Q: The target is listed as cytoplasmic protein: MQTFLPHASFAASAAVLDPRRLGKQRVEALQVLRAITVPDYGWRHHPAAKMWRGYVPALTAYSLAVTDAWIEAGYADTVRPQLLAFAPEVDGVAQADLELPPWIGDEAVHRSHRSNLVRKDPEFYGPLFPEVPPDLPYVWPPATR

The starting antibody Fv, with heavy (HC) and light (LC) chains each numbered sequentially: VH: QVQLQESGPGLVKPSETLSLTCTVSGFSVSFSILHWVRQAPGKGLEWLGVIYPDGNTNYNTPFTSRLTISVDTSKNQFSLKLSSVTAADTAVYYCARTRGITILHWGQGTLVTVSS VL: EIVLTQSPDFQSVTPKEKVTITCRASQSVSDRLHWYQQKPDQSPKLLIKHANELASGIPSRFSGSGSGTDFTLTINSLEAEDAATYYCQQNFSSPYTFGQGTKLEIK

A: Every structure and outcome here comes from computation, and none from measurement.

Q: LC His50→Met changes a CDR-L2 residue that grazes target Pro19 and Tyr75. Is that a gain, a loss or neutral for predicted binding?

A: A large loss. Methionine finds no stable contact. Elsewhere, HC Arg99 picks up target Ala69, but HC Asn56 and Asn58 lose their hydrogen bonds to the backbone of target Pro127, and HC Ile101 leaves target Asp18. Replacing the ring with a flexible chain may shift how the whole antibody sits. Histidine stays.

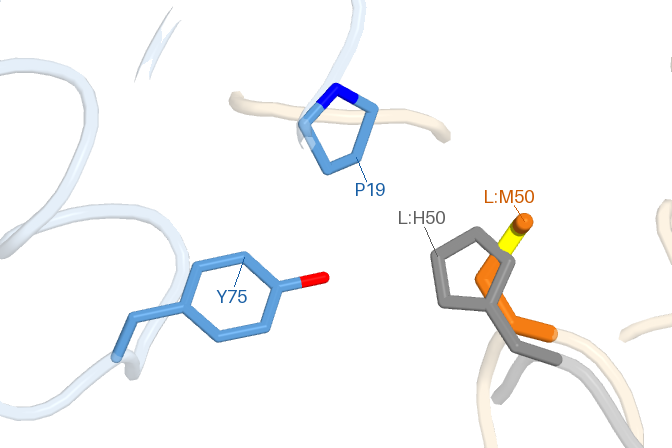
LC His50→Met, with the old side chain gray, the new one orange, and target Pro19 and Tyr75 blue. Each close-up shows one of several predicted models, with close polar atoms joined by dashes; some don't hold up in repeat predictions, and the text doesn't count them.

Q: HC Gly100, in CDR-H3, lightly brushes target Pro19 and Ala73. How does Gly100→Ala change predicted affinity?

A: It raises it, and this mutant becomes the parent. Alanine rests against target Pro19, as LC His50 now does, and HC Arg99 reaches target Ala69. The added methyl probably fills a small gap beside the proline and may also steady the loop.

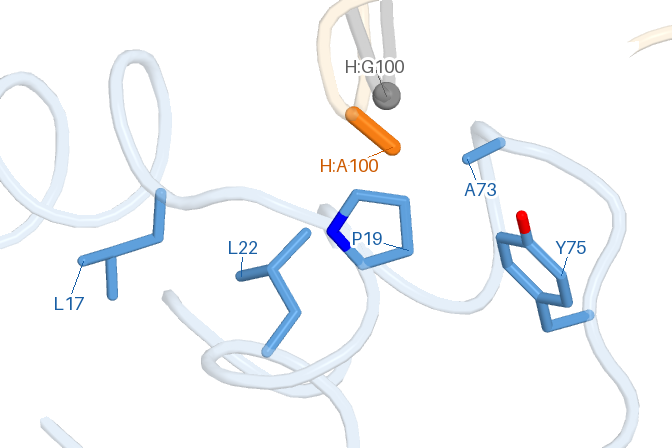
HC Gly100→Ala among target Leu17, Pro19, Leu22, Ala73 and Tyr75.

Q: HC Ile33, in CDR-H1, sits against target Val16. Is Ile33→Phe tolerated without loss of predicted affinity?

A: No, it falls sharply, so the parent is kept. The mutant cannot be placed reliably on the target, leaving its contacts unknown. A rigid aromatic ring may be too bulky beside the helix carrying Val16.

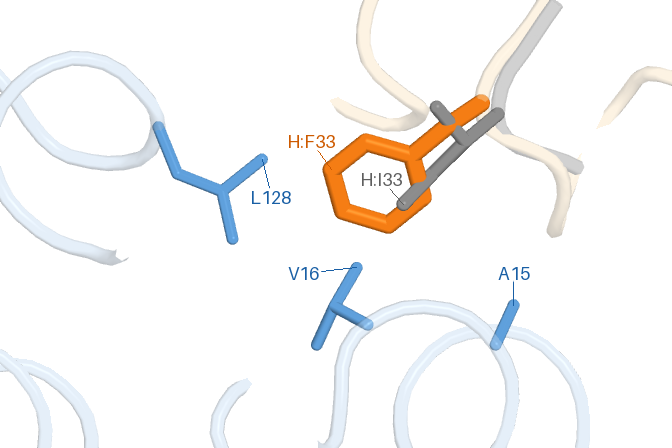
HC Ile33→Phe, overlaid on the parent's pose, near target Ala15, Val16 and Leu128.

Q: The next mutant pairs HC Asn56→Val with HC Leu104→Phe. Asn56, in CDR-H2, hydrogen-bonds to the backbone of target Pro127 and Leu128 and lies against Pro130. Leu104, in CDR-H3, skims target Glu72 and Ala73. Is predicted binding tighter or looser than the parent's?

A: Much looser, and neither change is kept. No dependable arrangement of the complex emerges. Valine cannot make asparagine's side-chain hydrogen bonds, which is a plausible cost, but the larger residue at 104 could also be responsible.

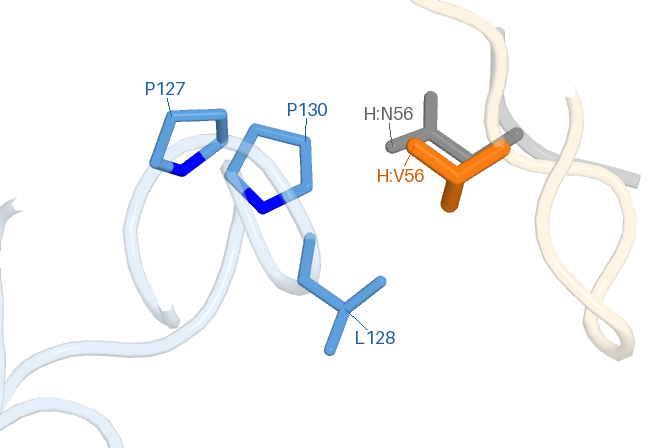
HC Asn56→Val, overlaid on the parent's pose, beside target Pro127, Leu128 and Pro130.

Q: HC Tyr52, in CDR-H2, leans on target Leu128. Is Tyr52→Trp predicted to be better, worse or a tie?

A: Far worse, so tyrosine remains. The antibody's position becomes uncertain. Although both residues are aromatic, tryptophan's double ring may not fit the space along this target loop.

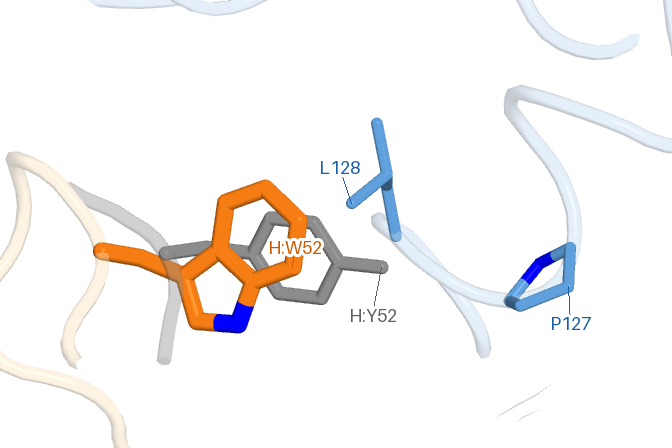
HC Tyr52→Trp next to target Pro127 and Leu128.

Q: LC Ser94, in CDR-L3, only just reaches target Pro127. Does Ser94→Gly weaken or strengthen the modelled association?

A: It weakens it greatly, and the change is dropped. There is no trustworthy model of the complex, and so faint an original contact does not explain the loss. Glycine might make the loop too flexible.

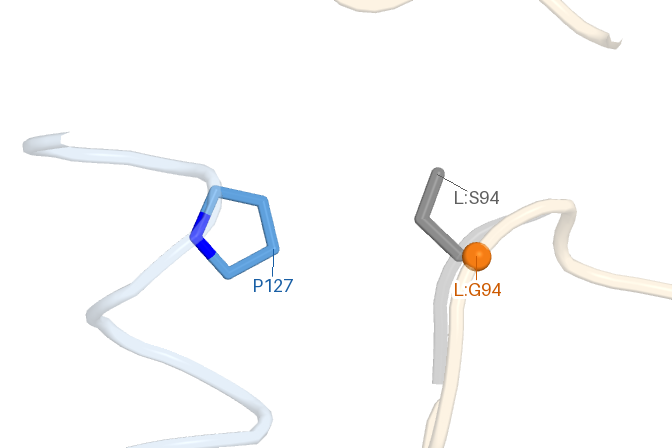
LC Ser94→Gly, overlaid on the parent's pose, by target Pro127.

Q: HC Arg99→Ser comes with HC Leu104→Phe, both in CDR-H3. Arg99 lies against target Ala69 and Glu72 and forms a salt bridge with the latter, while Leu104 grazes target Glu72 and Ala73. Gain, loss or neutral for predicted binding?

A: A large loss, leaving the parent unchanged. Where this mutant would sit is unclear. Both mutants containing Phe104 fare badly, which casts suspicion on its bulk, but it never appears alone, and serine could also leave too little side chain at 99.

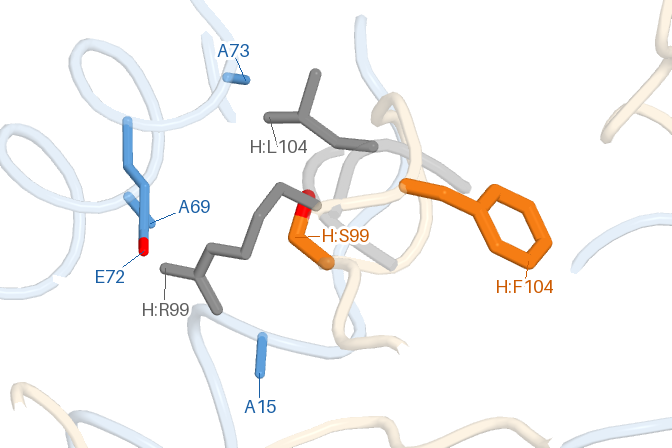
HC Arg99→Ser and Leu104→Phe with target Ala15, Ala69, Glu72 and Ala73.

Q: LC Phe92, in CDR-L3, rests on target Glu123. Does predicted affinity hold up with Phe92→Lys?

A: Yes, it even improves, and this becomes the parent. Lysine keeps the contact with Glu123 and adds a salt bridge to it. A long, positively charged side chain probably suits this acidic patch better than a nonpolar ring.

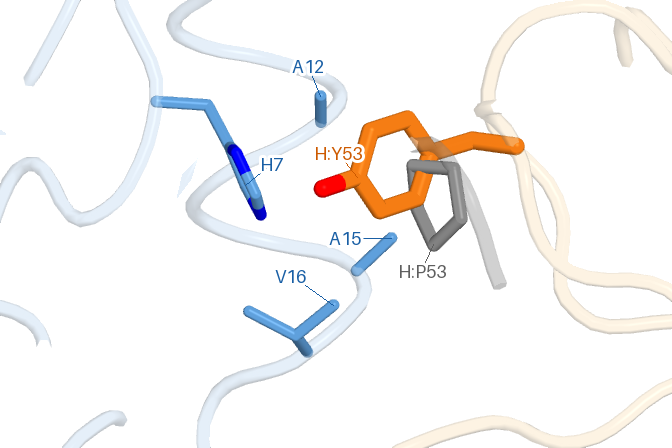
HC Pro53→Tyr, a separate change, near target His7, Ala12, Ala15 and Val16.

Q: HC Pro53→Tyr precedes that lysine change, so its parent still has LC Phe92. Pro53, in CDR-H2, nestles against target Ala12 and Val16. What happens to predicted affinity?

A: It drops steeply, and proline is retained. No reliable placement is found. Tyrosine probably crowds the target helix, and losing proline's rigidity may reshape the loop. The LC Phe92→Lys mutant is the one carried forward.

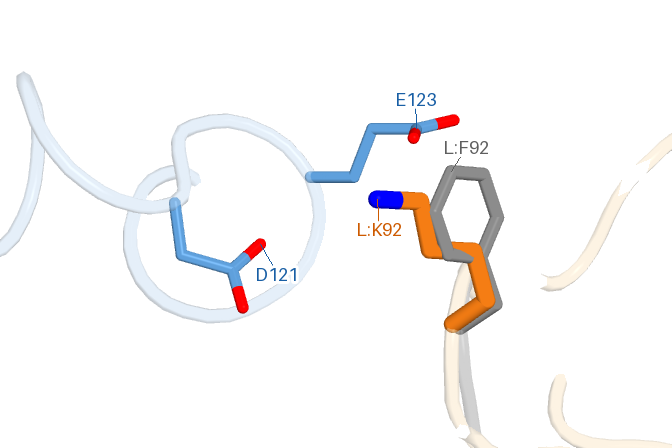
LC Phe92→Lys beside target Asp121 and Glu123.

Q: HC Arg99→Val replaces the arginine that contacts target Ala69 and pairs with Glu72. Is the mutant expected to bind more tightly or more loosely than the parent?

A: More tightly, by prediction, so it takes over as parent. Valine fits against target Glu72 and Ala73, while LC Lys92 loses its packing against target Glu123. The salt bridge at 99 appears dispensable, and a compact, branched side chain may sit better on this helix.

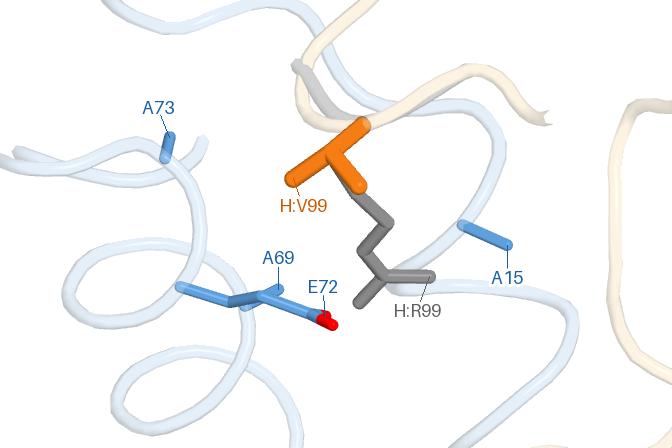
HC Arg99→Val among target Ala15, Ala69, Glu72 and Ala73.

Q: HC His105, in CDR-H3, lies against target Glu72. Does His105→Gln come out better, worse or tied?

A: Worse in the prediction, so histidine stays. Glutamine hydrogen-bonds to Glu72, but LC Tyr96 loses contact with target Phe124. The new bond seemingly fails to repay the lost packing.

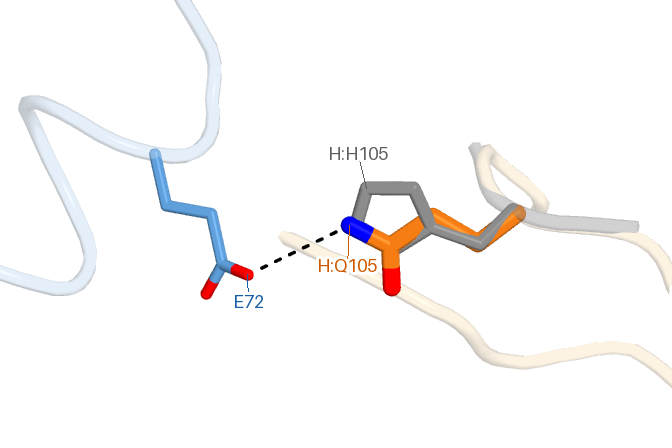
HC His105→Gln next to target Glu72.

Q: HC Phe31→Asp is combined with LC Tyr96→Leu. Phe31, in CDR-H1, covers target Ser9, Ala11 and Ala12, and Tyr96, in CDR-L3, meets target Phe124. Does the pair weaken or strengthen the modelled association?

A: Neither appreciably, and the parent is retained. Aspartate hydrogen-bonds to Ser9 and still touches Ala11 and Ala12, while leucine has no lasting contact. A gain at one site could offset a loss at the other, or both could matter little.

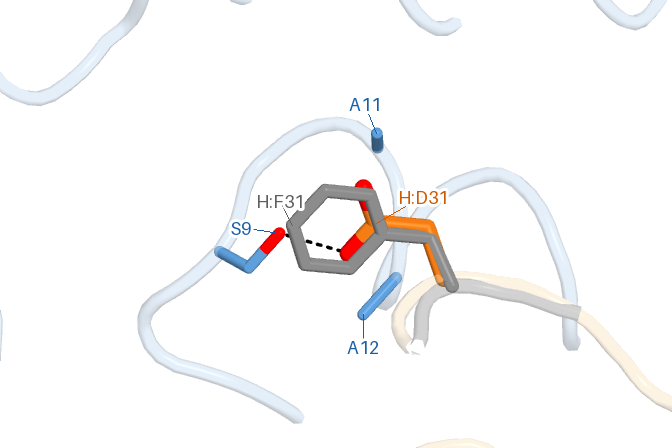
HC Phe31→Asp with target Ser9, Ala11 and Ala12.

Q: HC Ile101, in CDR-H3, contacts target Asp18, Pro19 and Phe124. Is Ile101→Gly a gain, a loss or neutral for predicted binding?

A: A loss, so isoleucine is kept. Glycine merely brushes Phe124. HC Ala100 comes away from target Pro19 and LC Tyr96 from target Phe124, although LC Arg32 now meets Phe124 and LC Lys92 settles against target Glu123. Removing the hydrophobic side chain probably leaves a hollow between two stretches of the target.

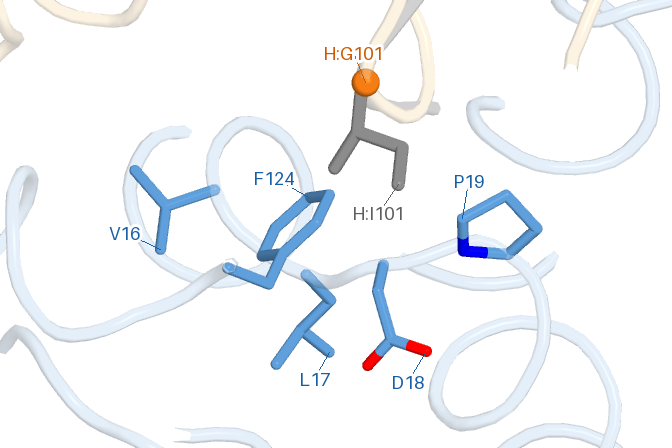
HC Ile101→Gly amid target Val16, Leu17, Asp18, Pro19 and Phe124.

Q: LC Ser93, in CDR-L3, sits against target Glu123. How does Ser93→Asp affect computed affinity?

A: It lowers it, and serine remains. Aspartate hardly reaches Glu123, and LC Tyr96 loses target Phe124. Repulsion between the two negative charges is a likely cause.

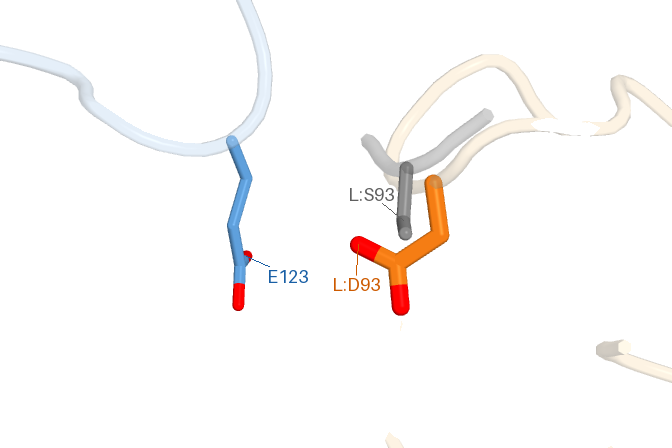
LC Ser93→Asp beside target Glu123.

Q: HC Phe31→Asp now comes with HC Ile33→Val. In the parent, Phe31 covers target Ser9, Ala11 and Ala12, and Ile33 meets target Val16. Is the pair tolerated without loss of predicted affinity?

A: Yes, it even rises, and both changes are kept. Aspartate hydrogen-bonds to Ser9 and touches Ala11, while valine skims target Ala15 and Val16. HC Asn58 gains packing against target Pro127, and LC Lys92 against target Glu123. The smaller residues may let the antibody settle more closely, though neither change can be credited alone.

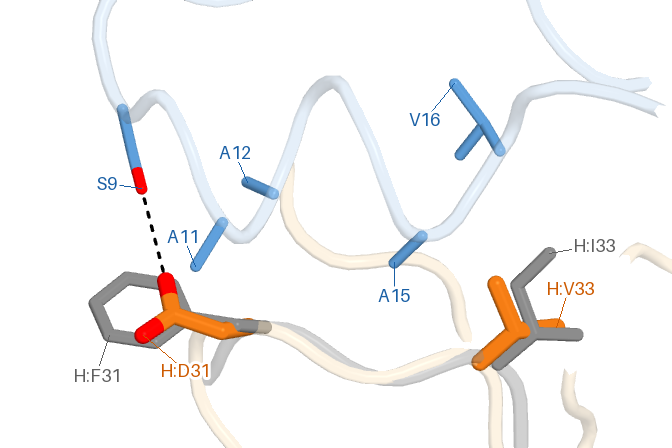
HC Phe31→Asp and Ile33→Val with target Ser9, Ala11, Ala12, Ala15 and Val16.

Q: Which design ranks highest overall?

A: That last mutant, which is predicted to bind far better than the start. It carries HC Phe31→Asp, Ile33→Val, Arg99→Val and Gly100→Ala, plus LC Phe92→Lys.

Its sequence is: VH: QVQLQESGPGLVKPSETLSLTCTVSGFSVSDSVLHWVRQAPGKGLEWLGVIYPDGNTNYNTPFTSRLTISVDTSKNQFSLKLSSVTAADTAVYYCARTVAITILHWGQGTLVTVSS VL: EIVLTQSPDFQSVTPKEKVTITCRASQSVSDRLHWYQQKPDQSPKLLIKHANELASGIPSRFSGSGSGTDFTLTINSLEAEDAATYYCQQNKSSPYTFGQGTKLEIK

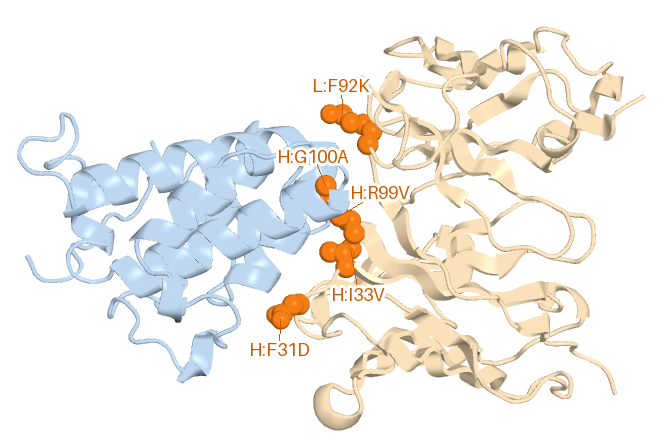
The final complex, with the target pale blue, the antibody pale orange and side chains that differ from the start as orange spheres.

Q: What does this target want from a binder?

A: The predictions favor compact nonpolar residues in CDR-H3: HC Val99 on target Glu72 and Ala73, HC Ala100 on target Pro19, and HC Ile101 spanning target Asp18, Pro19 and Phe124. Around them, HC Arg97 forms a salt bridge with target Glu72, and histidines at HC 105 and LC 50 lie against target Glu72 and Pro19, respectively.

Near target Ser9 to Val16, they favor modest size, with HC Pro53 and the Asp31 and Val33 pair. The target's Pro127 to Pro130 loop takes the ring of HC Tyr52 and offers its backbone for hydrogen bonds from HC Asn56 and Asn58. The acidic patch suits positive charge: in the final model, LC Arg32 and Lys92 both form salt bridges with target Asp121, and Lys92 also rests on target Glu123.

The predictions argue against larger aromatics at HC 33, 52 and 53, and possibly 104. They also disfavor glycine at HC 101 or LC 94, methionine at LC 50, glutamine at HC 105, and a negative charge at LC 93 facing target Glu123.